The site on bacterial PhnB poses a mixed chemical problem. A helical surface sets aliphatic side chains beside an arginine, while neighbouring loops expose aspartates and backbone groups among prolines and phenylalanines. A binder has to cover the nonpolar parts while compensating the polar groups for any water it displaces.

The target sequence is: MNTIELDMIVTDSLVALRTYRSVFDVAVIQETSFDPGLNEAVFSIYGLTIHLLDENPDYQLAAPKENQIFPFWINVTVSDINITFNKALNSGFTEIQPITNIPDFGVSNAVLQDPFGYQWMLHEVHEEKSPEELEKMMKETFKG

The starting antibody Fv is: VH: QVQLQESGPGLVAPSQSLSITCTVSGFSLSDQSVNWVRQPPGKGLEWLGMILSRGKTYYNSALKSRLSISKDNSKSQVFLKMNSLHTDDTARYYCARSQFRALAYWGQGTTLTVSS VL: DIVLTQSPASLSASVGETVTITCRASGNIKKRLAWYQQKQGKSPQLLVYYAFLLNDGVPSRFSGSGSGTQYSLKINSLQPEDFGSYYCQHSYRYSSTFGGGTKLEIK

This is the structural model for those sequences.
């Protein structure tokens, strides 16, 4: 069976695991208990397995630099964007984009940066829209 | 399950040397670093130094010239040595294991009195 | 070396009150800041690590916050068992120091 998982290099994998667990519902699969630079933590978040690896220059493992901008988000669909957003702010995340309700698309979105430099898009679906409805709404929004 | 226990001489004369042993269980010294901390009577905590799992040592800069930390992984023991003792070195001495870059597990400490 | 200035040095408060203890670092320690509680005659116990994460078993009335050079420990709804001394500690790089401590006395 083919599968896909995400590896994230962070300054401290055990700290990162605790941070994500304080914000999201995660299942801890495995974690090591070594000195900083040697740890790995593995968890499942809403069906995705993530491997957290300690930064370690000796193994060419680099965490994001301060103020590094990534051309992607980890997009997470949640049941209550307000609860998750507030948990994130209380757990060291920084607001990048506030909770924004987009009624025409039936969703609310927010973007946060975690303490390790990765960005997360929080996504809540209030009303499911068909692809045809979404395309129609997009055409109405971008007329001109 | 993680335990640390300090043992030392209790009473030492000024100008002599101190040797305190930290015996650990529930983890391997080849995997984890150990720190030393002291607390003079009625006073605050003072970090003394640490030994990393790979053996590198780091010391409080104010005390570095008098301190030596070593270990024997096979015996699960970490050693603190301090030379040229002064009455101001009277304190309770702790060893502690790090987790999350913090001192998550502490021994009960052993008291050293430096008195003539 | 990074110096931690902890304030206040002593504090008296009534059960049920909220108290805040602060720790100021002489340089940016990037949230490598821990808080400890020490009851008289006992070893210190870790309360908070990485500035805001609670150690296992610590009551949720404790919370940590801060970044850069400014950090705080907050105790909501103070209980009689919370009296004792509190210390901050940085572990930035391979160096460490403790703050001077705060003695919390409950009226």

All structures and outcomes here are computed predictions of the binding interface, not measurements. Numbering is sequential along each chain, and binder residues are marked heavy or light. Each variant is made from the baseline, the best design so far, and compared with it.

Assuming the binder acquires heavy L52R, the complex is predicted to be more stable. The leucine in CDR-H2 only grazes target D35, whereas arginine forms a salt bridge with it and hydrogen-bonds to the backbone of target P36. The gain probably comes from giving an acidic loop a positive partner long enough to reach both groups. The edit joins the baseline.

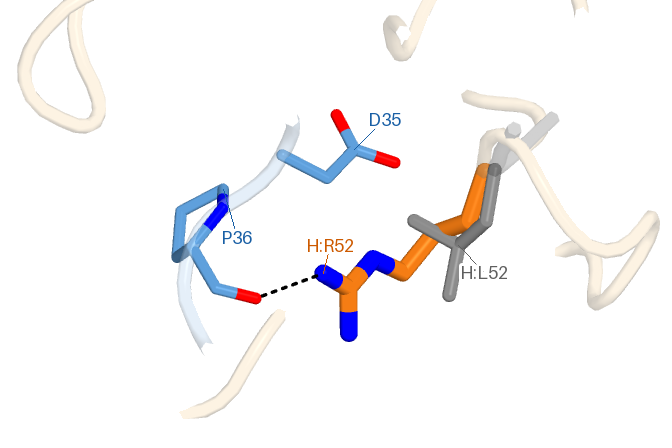
Heavy L52R beside target D35 and P36, with the old side chain gray, the new one orange and target residues blue. Only one of the repeated predictions is pictured each time, with dashes for its possible hydrogen bonds; some don't hold up in repeat predictions, and the text doesn't count them.

For heavy Q32N, the bottom line is much poorer predicted binding. This CDR-H1 glutamine hydrogen-bonds to both the backbone and the side chain of target S33. Asparagine keeps the amide but is one carbon shorter, so it may fall short of those partners, although the variant cannot be placed reliably enough to tell.

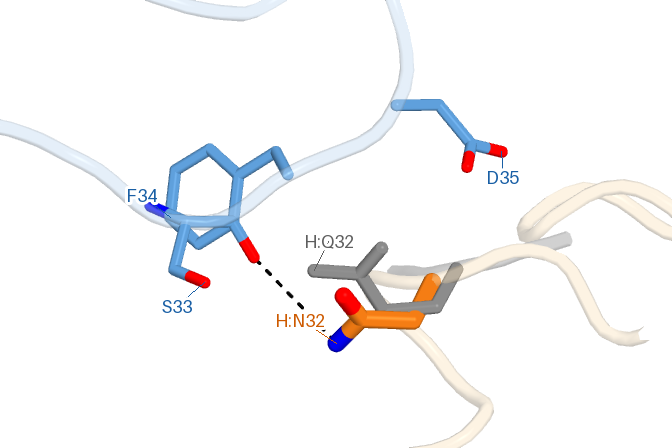
Heavy Q32N with target S33, F34 and D35.

Once heavy S53N and light L53V are introduced, the Fv is expected to be a far weaker binder. Heavy S53 hydrogen-bonds to target D35 through both backbone and hydroxyl, and light L53 in CDR-L2 rests against target R18. No dependable pose emerges. A larger amide could crowd the aspartate and a shorter valine could lose the arginine, but the two effects cannot be separated.

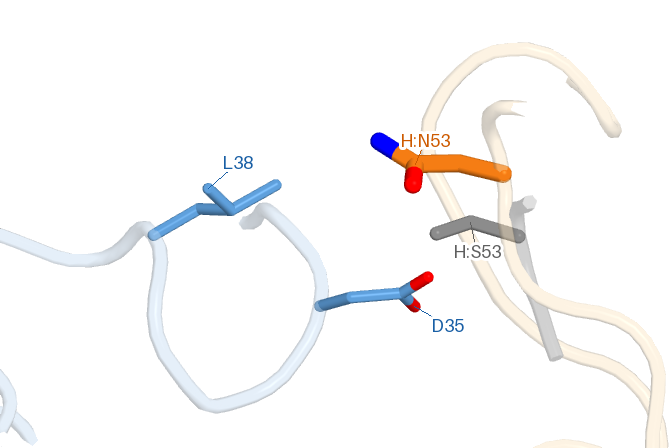
Heavy S53N with target D35 and L38.

With heavy F100Y, predicted binding worsens. The CDR-H3 phenylalanine lies against target L14, V15 and R18, and tyrosine keeps that packing while adding a hydrogen bond to the arginine. The contacts do not explain the loss. One possibility is that stripping water from the hydroxyl costs more than the new bond returns.

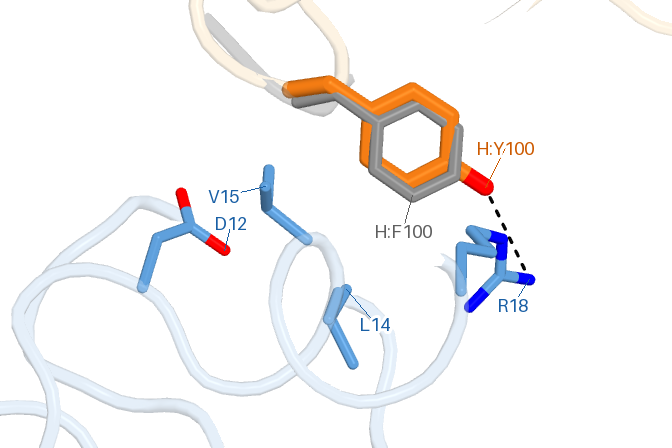
Heavy F100Y with target D12, L14, V15 and R18.

In the variant with light Y49N and light D56E, modelled engagement with the target fades sharply. Light Y49, a framework residue, only brushes target R18, and light D56 has no lasting contact. Such sparse contacts do not account for the loss, and the new binding geometry is uncertain. The tyrosine may help support the neighbouring loops.

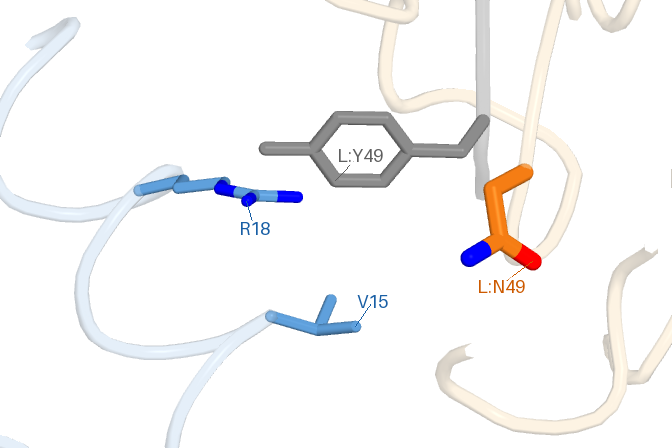
Light Y49N with target V15 and R18.

If the binder takes on heavy D31I and heavy S33R, the complex is predicted to be less stable. In CDR-H1, heavy D31 leans on target F34 and shares a backbone-to-backbone hydrogen bond with target D35, which heavy S33 holds through backbone and hydroxyl. The variant has no trustworthy pose, but either larger side chain could disturb this close fit.

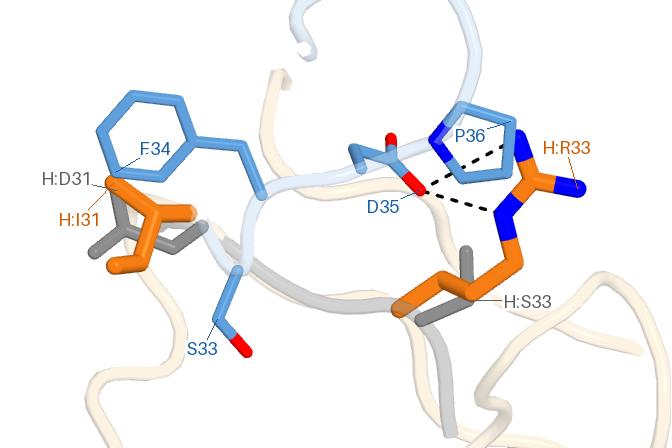
Heavy D31I and heavy S33R with target S33, F34, D35 and P36.

The computed verdict on heavy S53T is much poorer binding. Threonine retains the hydroxyl that serine offers to target D35, yet the complex can no longer be modelled with confidence. Its extra methyl group may crowd the site or turn the hydroxyl away. A tight space would also fit the earlier result with asparagine.

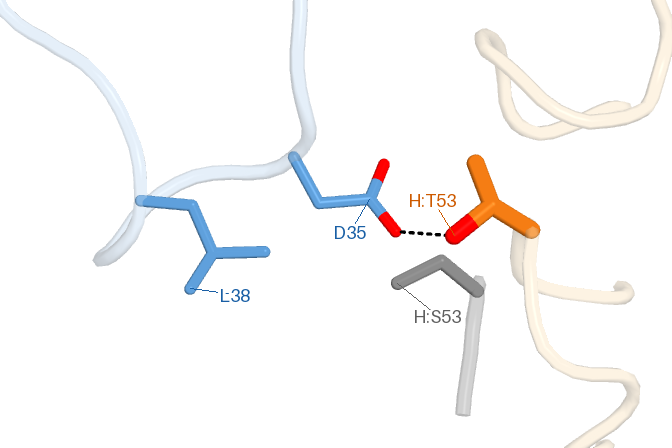
Heavy S53T with target D35 and L38.

With light Y49D, Y50L and L53M in place, the Fv becomes a far weaker binder in the prediction. In the baseline, light Y50 covers target V15 and F116, while light L53 and, marginally, light Y49 meet target R18. Removing two aromatic rings plausibly strips away packing surface, though the new contacts are unresolved and no single edit can be blamed.

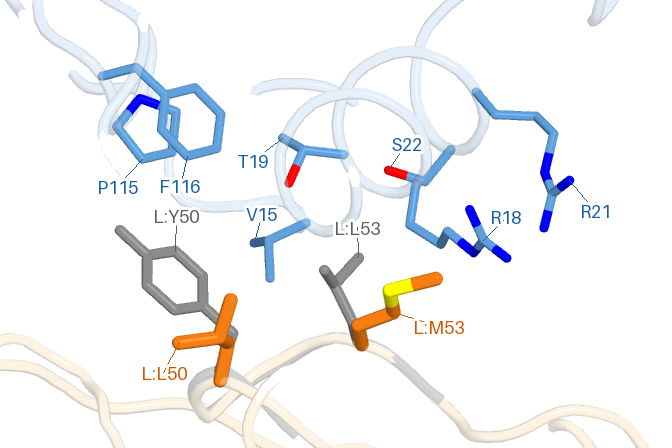
Light Y50L and light L53M, with the variant laid onto the earlier design's pose, beside target V15, R18, T19, P115 and F116.

When the edit is light Y49R alone, predicted binding worsens greatly. The tyrosine's glancing contact with target R18 gives way to a complex with no settled arrangement. Arginine could repel that target residue, or the missing ring could unsettle the binder's own loops. Either way, this framework position seems to matter more than its contact suggests.

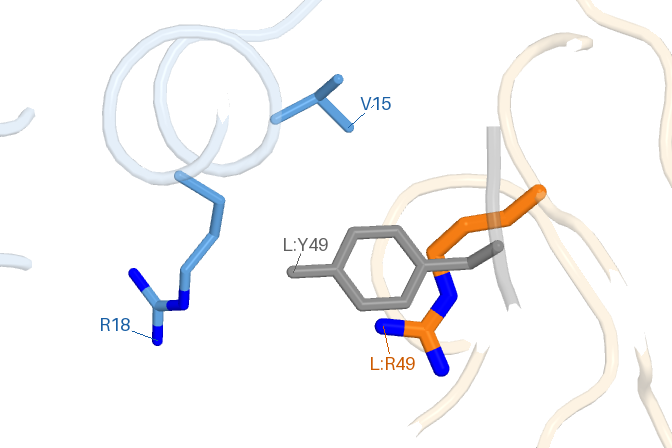
Light Y49R with target V15 and R18.

The variant combining heavy Q32N, heavy S33R and light K31N is expected to engage the target far less well. The original side chains hydrogen-bond to target S33, target D35 and the backbone of target G92, respectively, and their replacements cannot be located reliably. Heavy Q32N was very damaging alone and may be enough to explain this result.

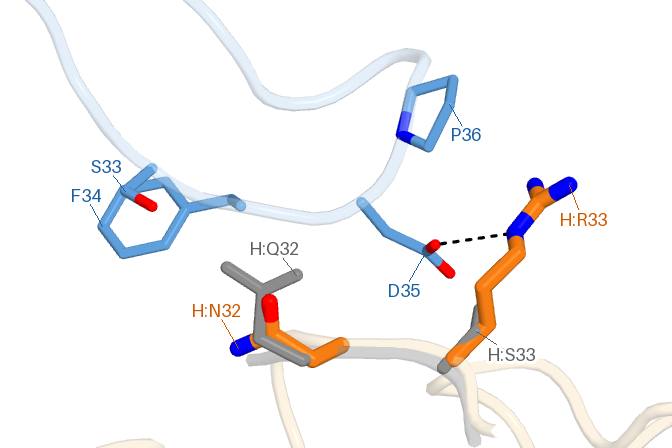
Heavy S33R and heavy Q32N with target S33, F34, D35 and P36.

Should the binder acquire heavy Q32Y, the modelled complex is much less stable. Glutamine's hydrogen bonds to target S33 are again at stake, and tyrosine yields no convincing pose. Since both a shorter amide and a bulky ring fare badly, the position appears to need glutamine's particular reach and bonding pattern.

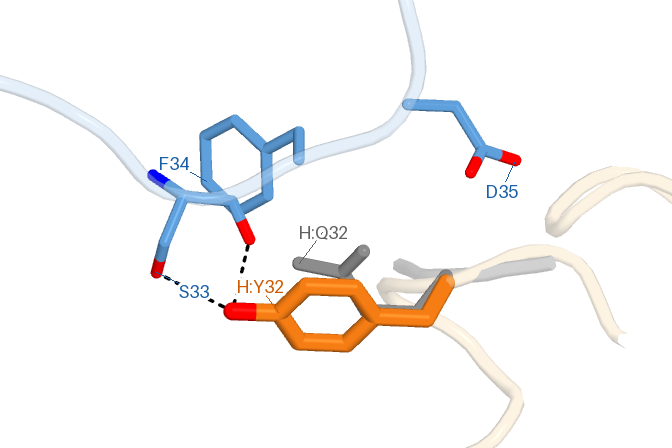
Heavy Q32Y with target S33, F34 and D35.

The upshot of heavy F100I, light F52I and light D56T is much poorer predicted binding. Heavy F100 covers target L14, V15 and R18, light F52 lies against target T19, S91 and G92, and light D56 makes no persistent contact. Branched isoleucines may be poor substitutes for broad, flat rings, but the variant's placement is uncertain and the individual costs are unknown.

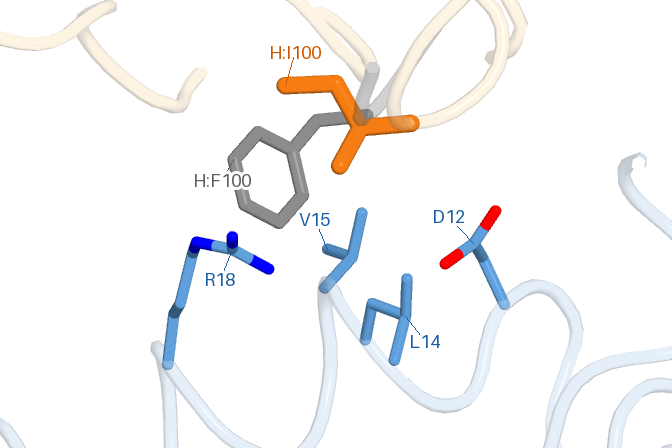
Heavy F100I with target D12, L14, V15 and R18.

After heavy R52N, light Y49H and light Y50R are introduced, the Fv is predicted to bind far more weakly. No clear binding mode remains. Asparagine cannot reproduce the salt bridge from heavy R52 to target D35, and light R50 would bring a charge to nonpolar target V15 and F116. Histidine also alters the ring near target R18, so any of these edits could contribute.

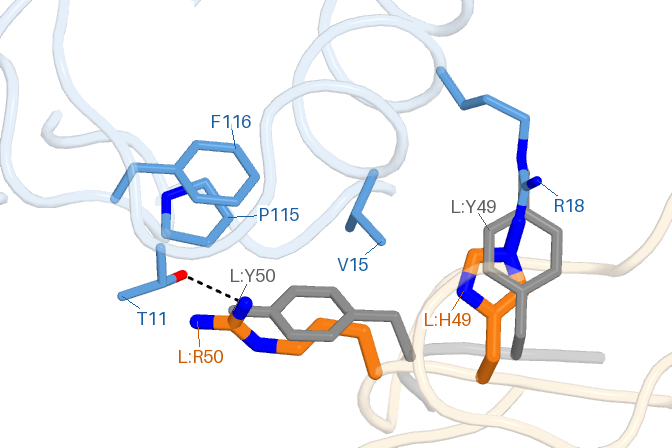
Light Y50R and light Y49H with target T11, V15, R18, P115 and F116.

For heavy F100Y together with light K31H and light R93K, predicted binding improves. Heavy Y100 again keeps its packing and hydrogen-bonds to target R18. In CDR-L1, light H31 trades lysine's hydrogen bond to the backbone of target G92 for faint contact with target G92 and P115. Neither residue at light position 93, in CDR-L3, touches the target consistently.

Because heavy F100Y alone was unfavourable, the gain presumably depends on one or both light edits, perhaps in concert with the tyrosine. The contacts do not reveal how. All three edits enter the baseline.

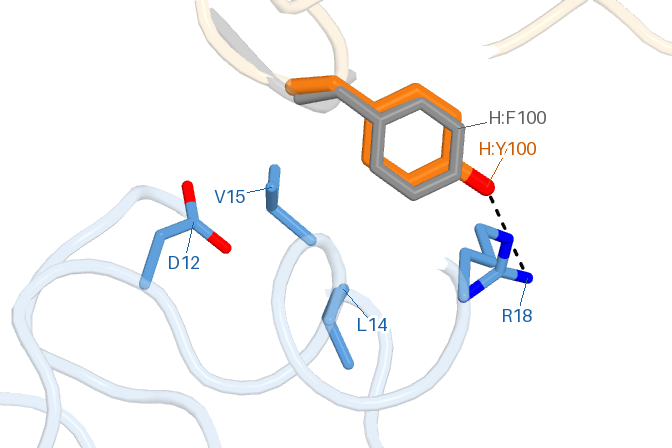
Heavy F100Y with target D12, L14, V15 and R18.

With light R32Y and light Y50F, the variant's modelled engagement intensifies. Light R32 scarcely reaches target T11, but tyrosine packs against target T11 and D12, hydrogen-bonding to the threonine and to the aspartate's backbone. Light F50 keeps the contacts with target V15 and F116 and adds target P115. Heavy R101 also gains a hydrogen bond to the backbone of target T11.

A plausible reading is that the pair puts a hydroxyl where polar partners are available and removes one from a nonpolar patch. Neither edit is tested alone, and both are carried forward.

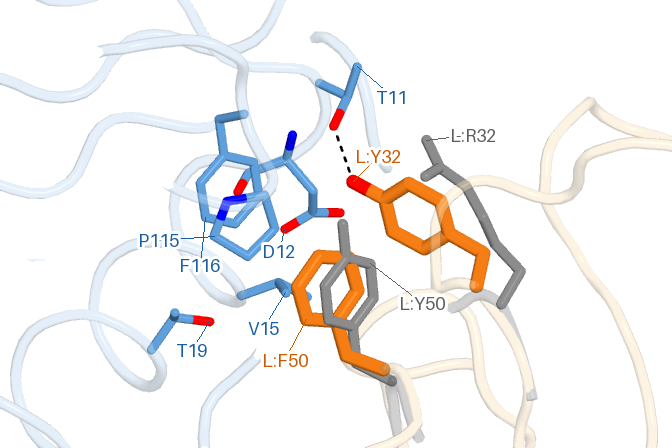
Light Y50F and light R32Y with target T11, D12, V15, T19, P115 and F116.

Assuming the binder acquires heavy S33R and heavy Y100V, the complex is expected to be less stable. Heavy R33 packs against target D35 and P36 and forms a salt bridge with the aspartate, but gives up serine's hydrogen bonds. Heavy V100 still meets target L14 and V15 but loses target R18, which light Y49 now packs against and hydrogen-bonds to.

Elsewhere, heavy R101 loses its bond to target T11, and light Y32 loses its packing against target T11 and D12. The new contacts apparently do not repay these scattered losses, and neither edit is kept.

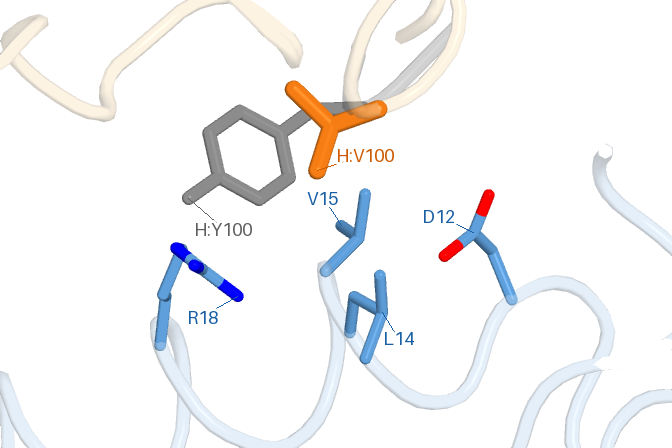
Heavy Y100V with target D12, L14, V15 and R18.

The best design carries heavy L52R and F100Y with light K31H, R32Y, Y50F and R93K. It is predicted to bind far better than the starting Fv, with a confidently modelled interface.

Its sequence is: VH: QVQLQESGPGLVAPSQSLSITCTVSGFSLSDQSVNWVRQPPGKGLEWLGMIRSRGKTYYNSALKSRLSISKDNSKSQVFLKMNSLHTDDTARYYCARSQYRALAYWGQGTTLTVSS VL: DIVLTQSPASLSASVGETVTITCRASGNIKHYLAWYQQKQGKSPQLLVYFAFLLNDGVPSRFSGSGSGTQYSLKINSLQPEDFGSYYCQHSYKYSSTFGGGTKLEIK

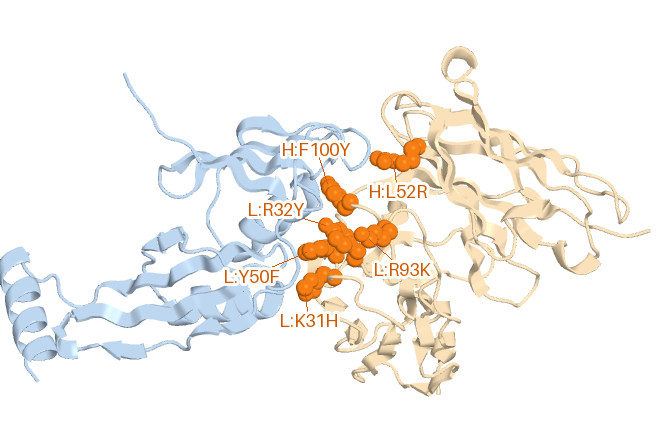
The whole final complex, with the target pale blue, the binder pale orange and side chains that differ from the start as orange spheres.

The predictions favour a binder that surrounds target D35 with small hydrogen-bonding serines at heavy 33 and 53 and an arginine at heavy 52. Alongside them, heavy D31 supplies a backbone bond, heavy Q32 reaches target S33, and heavy R101 pairs with target D12. The rest of the site appears to suit aromatic rings: phenylalanine or tyrosine at heavy 100 over target L14, V15 and R18, light Y32 against target T11 and D12, light F50 on target V15, P115 and F116, and light F52 by target S91 and G92. Tyrosine at heavy 100 is favoured only in the company of light H31 and K93.

The clearest predicted penalties come from shortening or enlarging heavy Q32, adding bulk at heavy S53, and putting arginine in place of light Y49. Combined edits also argue, less directly, against arginine at heavy 33 and against exchanging interface rings for aliphatic side chains.